Scientist: The target is a DUF1801 domain-containing protein from Staphylococcus, possibly just one domain of it: MESTDVIVQKNGTFILGFSKAKPHFAVAPEKHTLDTFAKEIEKTGYQMTKMFMKIKWTDEVNYTLLYDIIDFNIHDKKDSRFFWRQ

The starting binder is a nanobody: QVQLQESGGGLVQSGGSLRLSCAASRNSSRFQYAGWYRQAPGNQRELVASIYSLGYTNYVDSVKGRFTISRDIAENTVYLQMNSLNPEDTAVYYCKGRFYEYGELDYYWGKGTQVTVSS

Modelled complex:
């Protein structure tokens, strides 16, 4: 995976990363969050690795899923003292 | 746009229970995300519990096992069942919801409902 192009953070902690590749962009919300939403991601048809999901440039973007992931990370990491999950 | 109204707060003795409700205004879209927050005097508003679009829930450690967030899709209402209350749960409780309206995702807050737990 290429390096992350955009990072979303809140209160000093990583929330979500985006990376560009030729057929898709990758969304990296950390492994814990991918595991939590794995079934929801599978329903979208997006390809998923252990570290990110892939949204093809031809795919429709599922904004509800993305906002759920963002809200989940903000909640789950609200007391985090680290940039990355430990 | 969307208005959220909390209800169900009040005064309760330690060890007691309350059920909070958050109803979305008529003609709003359905809750996608909802969260319950609380704010005690002199403190920042803090997230307590969350429910996501497909029904996943999450809780802060201090309320796990005692509070349950739930949603009634037909009534477009979100609940917080609060059991085994203690005085440290005393706060104004706020509902936050994410809605999809006219091609846009946006967040709305309720006005809050007071919960007071006496010893």

Where do they meet?

Colleague: The site is mostly helical, taking in target residues from Thr36 to Lys43 and from Tyr63 to Lys78. It mixes acids, notably Asp68 and Asp71, with rings such as Tyr67, Phe72 and His75. Numbering runs sequentially along each chain, without an antibody scheme. All structures and outcomes here are computed, and none comes from a measurement.

Scientist: What happens with the swap of binder Tyr33 to Lys, in CDR1?

Colleague: It is predicted to be very damaging. Tyr33 rests against target Asp71, and with lysine the model cannot place the binder reliably. A positive charge near an acid looks attractive, but it apparently cannot replace the ring.

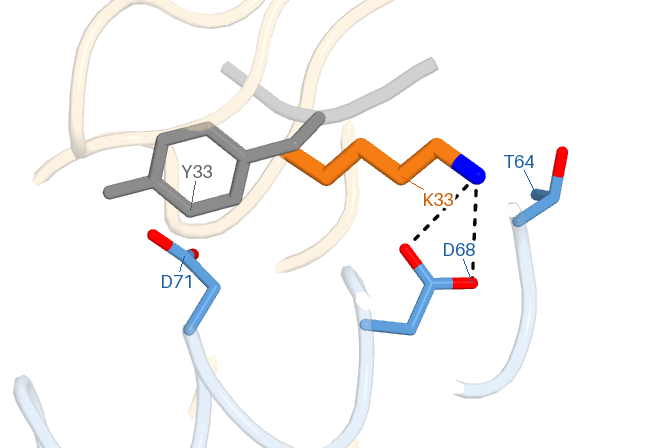
Binder Tyr33 to Lys, with the old side chain gray, the new one orange, and target Thr64, Asp68 and Asp71 blue. Throughout, dashed lines are the polar contacts of just the one model drawn; the text follows the consensus of the predictions, so the two can differ.

Scientist: And Tyr33 to Phe?

Colleague: That scores above the start. Phenylalanine keeps the contact with target Asp71 and also reaches His75, so the ring seems to suffice here without its hydroxyl. This becomes the working design, the one further swaps are made on and compared with.

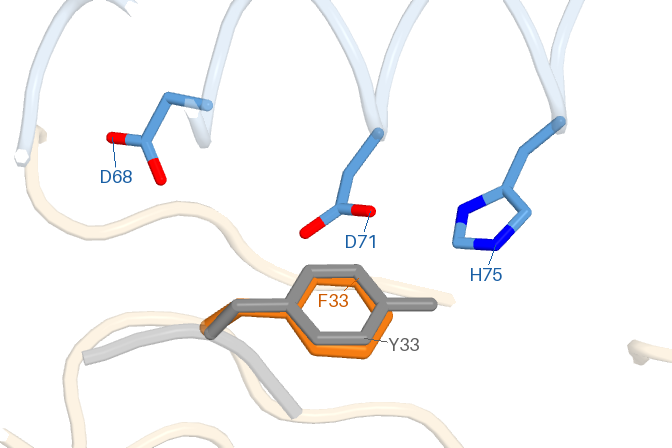
Binder Tyr33 to Phe, with target Asp68, Asp71 and His75.

Scientist: What about Asn58 to Leu, in CDR2?

Colleague: The swap is predicted to be advantageous. Asparagine only grazes target Phe72 and Asp76, whereas leucine settles against both and against His75. A nonpolar side chain probably suits those rings well enough to outweigh a lost hydrogen bond from binder Tyr37 to His75. The working design now carries Phe33 and Leu58.

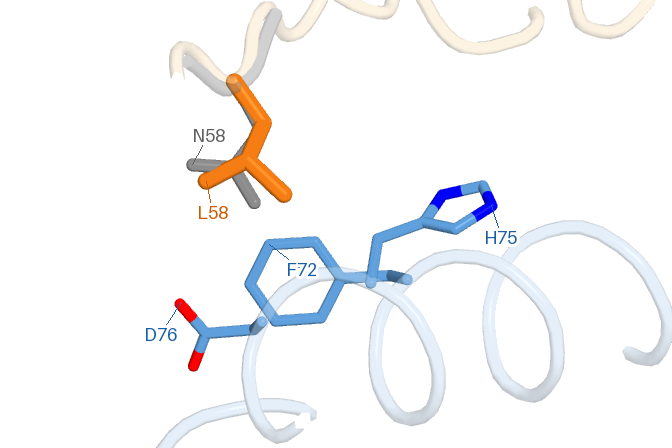
Binder Asn58 to Leu, beside target Phe72, His75 and Asp76.

Scientist: How does Gln32 to Asn fare, in CDR1?

Colleague: It scores about level with the working design. The shorter amide still hydrogen-bonds to target Thr64 but no longer lies against it, while binder Ser53 gains a hydrogen bond to target Glu40. These changes may offset each other. Gln32 stays.

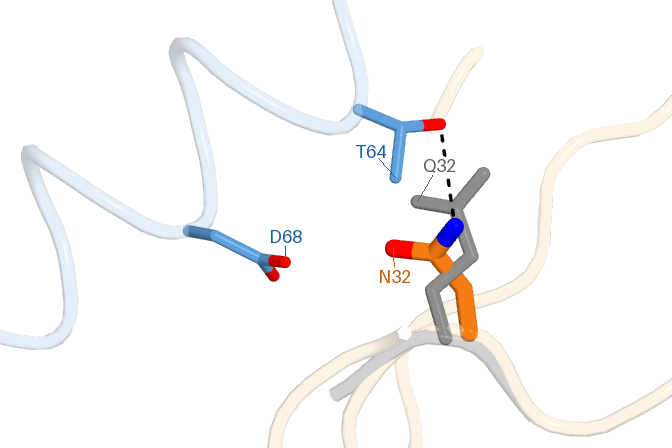
Binder Gln32 to Asn, with target Thr64 and Asp68.

Scientist: Suppose we change Phe33 to Val?

Colleague: That design is far less likely to bind, by the model. In the working design Phe33 leans on target His75, and with valine no dependable arrangement emerges. Being nonpolar seems insufficient, perhaps because valine lacks a ring's reach and flat face.

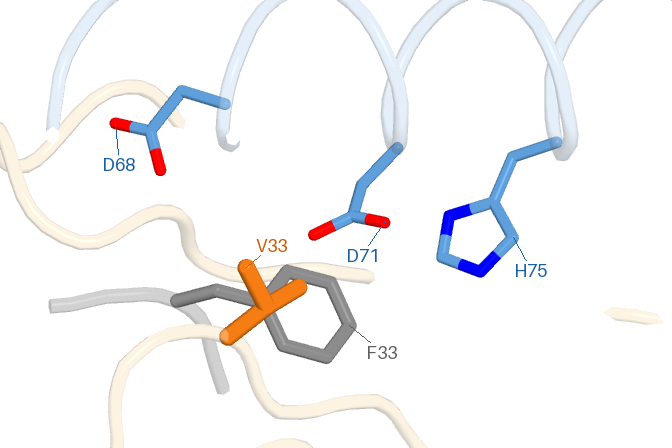
Binder Phe33 to Val, with target Asp68, Asp71 and His75.

Scientist: And Arg30 to Gly, also in CDR1?

Colleague: It is predicted to be tolerated, with essentially no change. Neither residue makes a lasting contact with the target, which probably explains why losing a whole charged side chain matters so little. The swap is not carried forward.

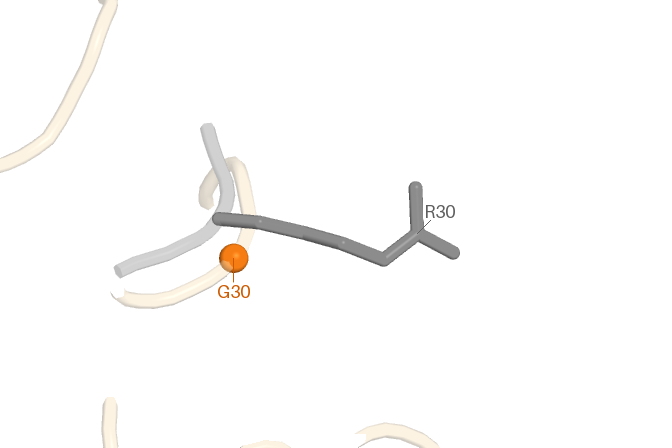
Binder Arg30 to Gly, with no target residue near enough to draw.

Scientist: What does Leu54 to Trp do in CDR2?

Colleague: It scores below the working design. Leucine touches target Glu40, and tryptophan spreads onto Phe37 and Asp68 too. Binder Tyr37 and Val60 pick up contacts with target His75 and Lys78, respectively, but binder Tyr52 comes off Phe37. The bulky ring may be taking that surface at its neighbour's expense.

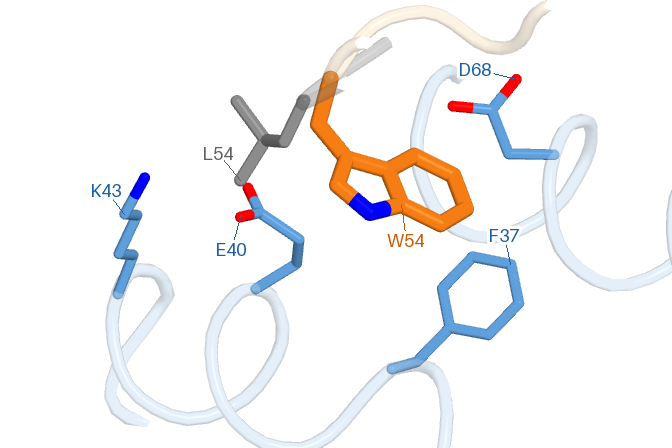
Binder Leu54 to Trp, with target Phe37, Glu40, Lys43 and Asp68.

Scientist: In CDR3, what about Arg98 to Val?

Colleague: That is predicted to be severely damaging. Arginine forms salt bridges with target Asp68 and Asp71, lies along Tyr67 and hydrogen-bonds to its backbone. Short, uncharged valine can supply none of those polar interactions, a likely reason the model finds no convincing complex.

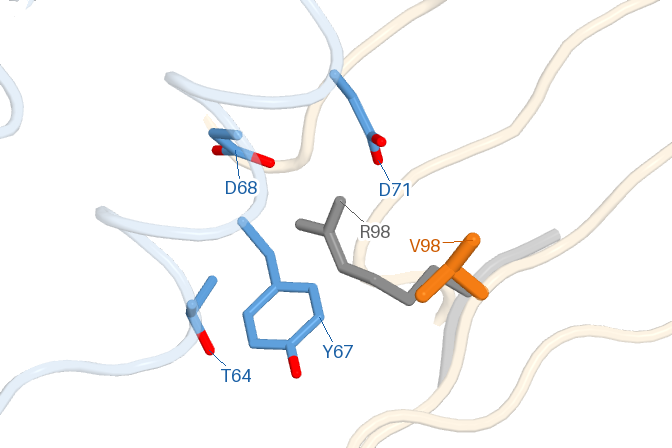
Binder Arg98 to Val, laid onto the earlier design's pose, with target Thr64, Tyr67, Asp68 and Asp71.

Scientist: And Tyr52 to Val, in CDR2?

Colleague: It scores far below the working design. Tyr52 sits against target Phe37, Asp68, Asp71 and Phe72 and hydrogen-bonds to His75. Valine loses Asp71 and His75, the binder shifts, and its Arg98 gives up the salt bridge to Asp68. The tyrosine appears to help hold the wider interface in position.

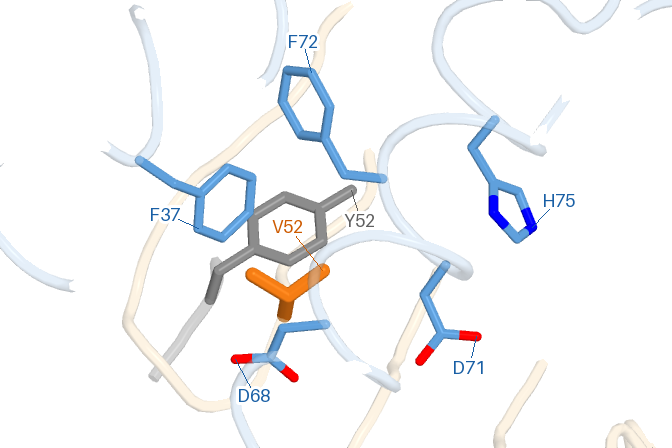
Binder Tyr52 to Val, among target Phe37, Asp68, Asp71, Phe72 and His75.

Scientist: What comes of Tyr107 to Asn, in CDR3?

Colleague: By the model, the design is much less likely to bind. Tyrosine rests on target Tyr67 and Asp71 and hydrogen-bonds to that acid. With asparagine the binder's placement becomes uncertain. An amide can form hydrogen bonds too, but probably lacks the length and surface needed here.

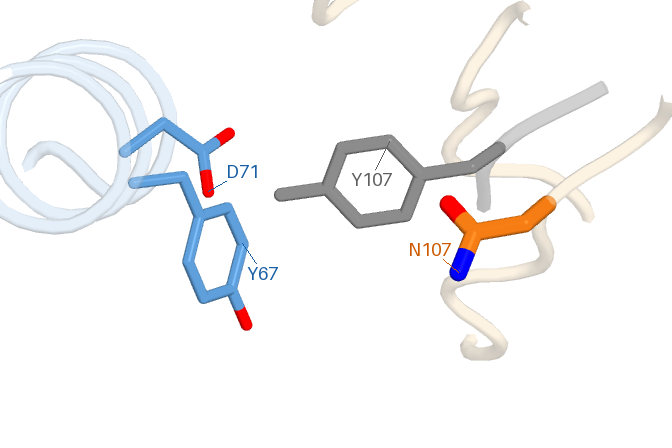
Binder Tyr107 to Asn, with target Tyr67 and Asp71.

Scientist: How about Arg98 to Lys?

Colleague: The swap is predicted to be very damaging. Where arginine bridges target Asp68 and Asp71, lysine yields no trustworthy complex despite keeping the charge. Together with the valine result, this suggests that the paired acids need arginine's broad, flat guanidinium group, which can engage both at once.

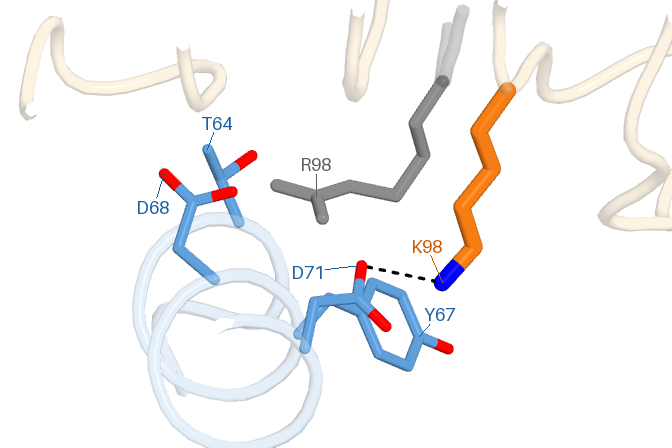
Binder Arg98 to Lys, with target Thr64, Tyr67, Asp68 and Asp71.

Scientist: And Ser53 to Tyr, in CDR2?

Colleague: That scores far below the working design. Serine makes both a side-chain and a backbone hydrogen bond with target Asp68. Tyrosine keeps only the backbone one and touches Thr64. The binder moves, and its Tyr52 loses the contact with target Phe37 and the bond to His75. A small polar residue seems to fit better beside this acid.

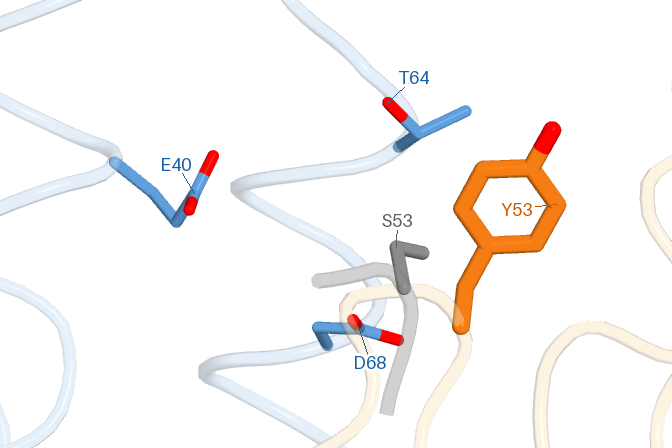
Binder Ser53 to Tyr, with target Glu40, Thr64 and Asp68.

Scientist: What about Tyr52 to Leu?

Colleague: This design is less likely to bind, by the model. Like valine, leucine keeps target Phe37, Asp68 and Phe72 but misses Asp71 and the bond to His75. Binder Phe33 also trades target His75 for Asp71. The penalty is smaller than with valine, perhaps because leucine fills more of the ring's space.

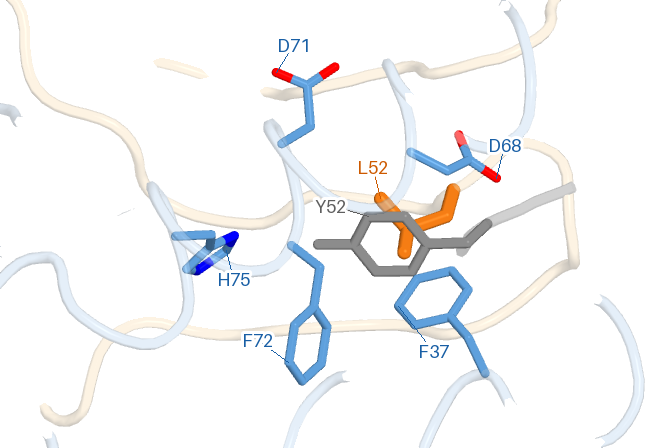
Binder Tyr52 to Leu, among target Phe37, Asp68, Asp71, Phe72 and His75.

Scientist: Nearby in CDR2, how does Ser50 to His do?

Colleague: It is predicted to be highly damaging. Serine only brushes target His75, while histidine presses against it. In exchange, binder Phe33 loses its contact with His75, Tyr52 loses its hydrogen bond there, and Leu58 comes off target Asp76. The added ring probably crowds a spot its neighbours already occupy.

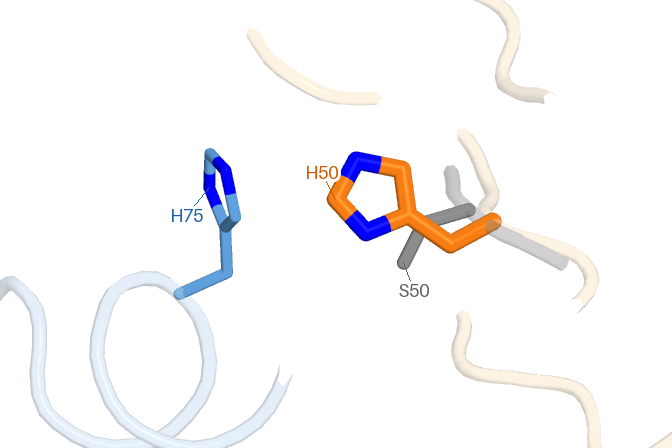
Binder Ser50 to His, beside target His75.

Scientist: And Phe33 to Asn?

Colleague: That scores far below the working design. The ring that meets target His75 is gone, and the model cannot settle on a placement. Charged, small nonpolar and small polar replacements all fare badly here, which points to a need for an aromatic side chain.

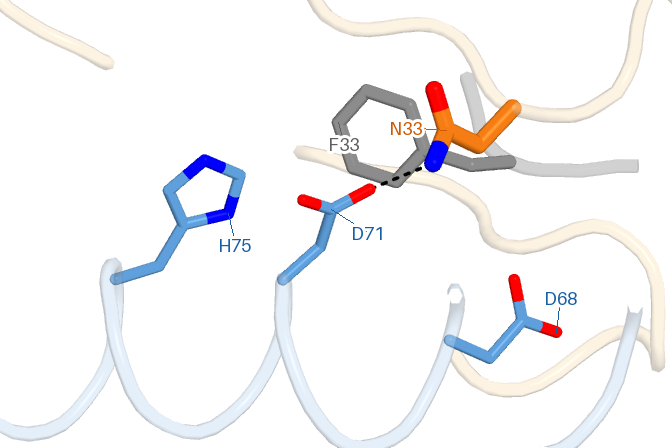
Binder Phe33 to Asn, with target Asp68, Asp71 and His75.

Scientist: What about Phe33 to Tyr?

Colleague: It is predicted to be advantageous. Tyrosine keeps the contact with target His75, and binder Tyr37 and Ser50 both gain hydrogen bonds to that histidine. This undoes the earlier swap, but Leu58 is now present, so the preferred ring may depend on what else surrounds His75. The contacts show no direct role for the hydroxyl. The working design now has Tyr33 and Leu58.

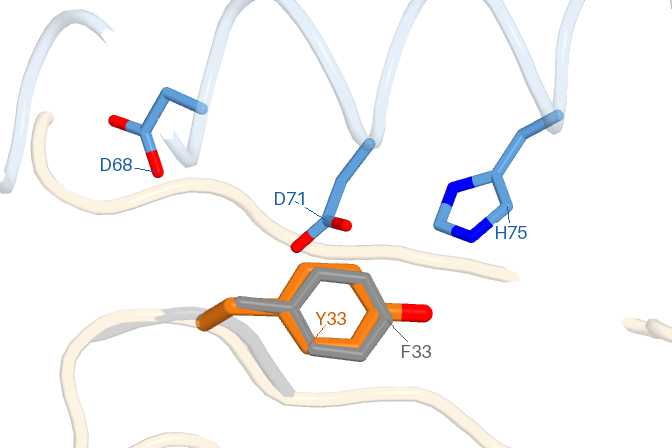
Binder Phe33 to Tyr, with target Asp68, Asp71 and His75.

Scientist: How does Leu105 to Tyr fare, in CDR3?

Colleague: It is predicted to be tolerated, scoring about the same. Both residues lie against target Tyr63 and Tyr67. Tyrosine also touches and hydrogen-bonds to Thr64, but binder Tyr107 loses its contact with Tyr67, so gain and loss may cancel. Leu105 stays.

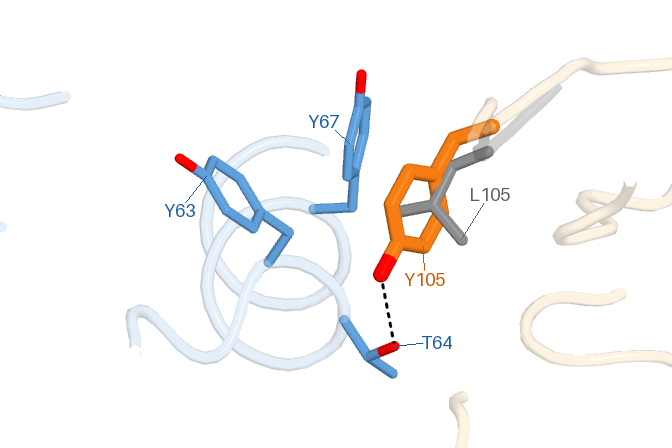
Binder Leu105 to Tyr, with target Tyr63, Thr64 and Tyr67.

Scientist: And Tyr56 to Leu, in CDR2?

Colleague: By the model, binding becomes far less likely. Tyrosine spans target Thr36 and Phe72, whereas leucine meets Phe37 instead. The binder repositions, its Gln32 leaves target Thr64 for Asp68, and its Ser50 loses the bond to His75. The longer ring may brace the binder across the two parts of the site.

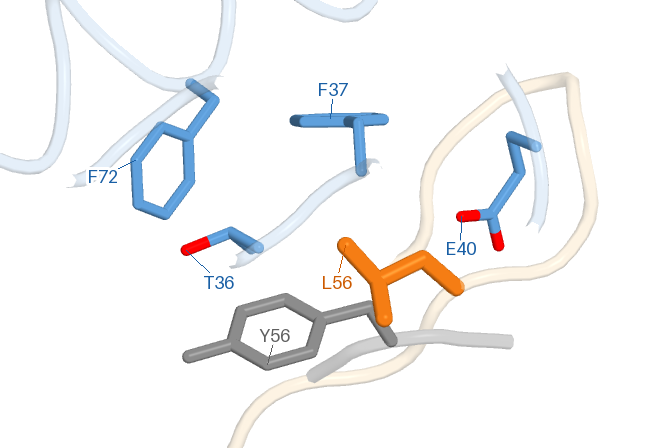
Binder Tyr56 to Leu, with target Thr36, Phe37, Glu40 and Phe72.

Scientist: What does Tyr52 to Trp do?

Colleague: It is predicted to be severely damaging. Tyrosine nestles among target Phe37, Asp68, Asp71, Phe72 and His75, hydrogen-bonding to the histidine, and tryptophan gives no reliable complex. Since smaller residues also score lower, the position seems to favor tyrosine's particular size and shape, and possibly its hydroxyl.

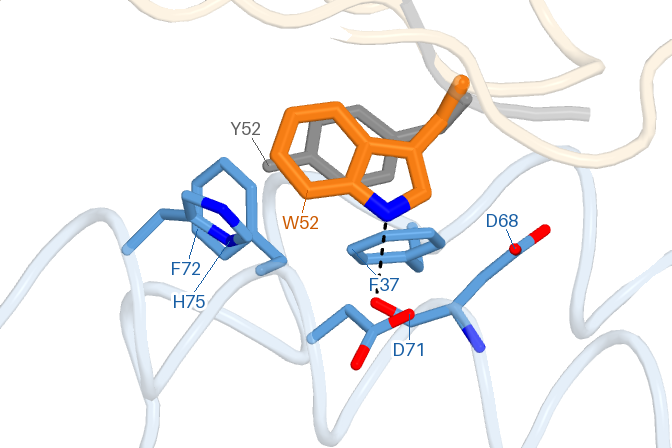
Binder Tyr52 to Trp, among target Phe37, Asp68, Asp71, Phe72 and His75.

Scientist: Which design comes out best overall?

Colleague: The working design with Tyr33 and Leu58: QVQLQESGGGLVQSGGSLRLSCAASRNSSRFQYAGWYRQAPGNQRELVASIYSLGYTLYVDSVKGRFTISRDIAENTVYLQMNSLNPEDTAVYYCKGRFYEYGELDYYWGKGTQVTVSS

It scores far above the start, and the model is confident about its interface. Because position 33 returns to tyrosine, the only net change is Asn58 to Leu.

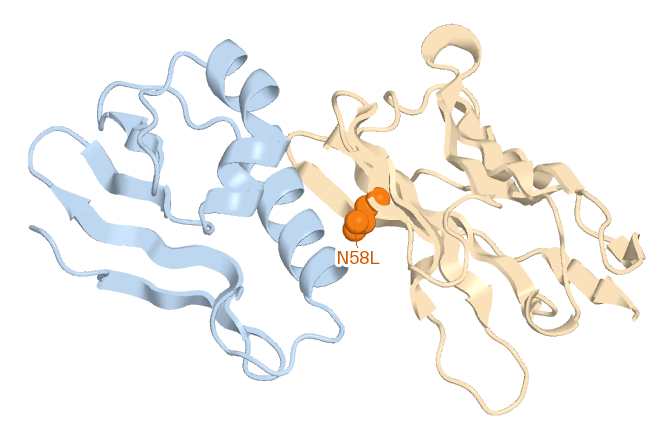
The whole final complex, with the target pale blue, the binder pale orange, and the side chain from Asn58 to Leu as orange spheres.

Scientist: So what does this target want from a binder?

Colleague: The predictions favor a close match to target Asp68 and Asp71. On the binder, that means Arg98 bridging both acids, a small Ser53 hydrogen-bonding to Asp68, and Tyr107 bonding to Asp71 while resting on target Tyr67.

Around target Phe37, Phe72 and His75, they favor rings and nonpolar surface: tyrosines at binder positions 52 and 56, leucine at 58, and an aromatic residue at 33, preferably tyrosine once Leu58 is present. Binder Ser50 is best left small, with room to hydrogen-bond to His75. Binder positions 30, 32 and 105 each accept the one alternative tried, without benefit.

The predictions argue against replacing the rings at binder positions 33, 52, 56 and 107 with nonaromatic side chains, treating lysine as a stand-in for Arg98, and adding bulk at 50, 52, 53 or 54. A larger residue can gain contacts of its own while costing its neighbours theirs, so each swap is best judged by its effect on the whole interface.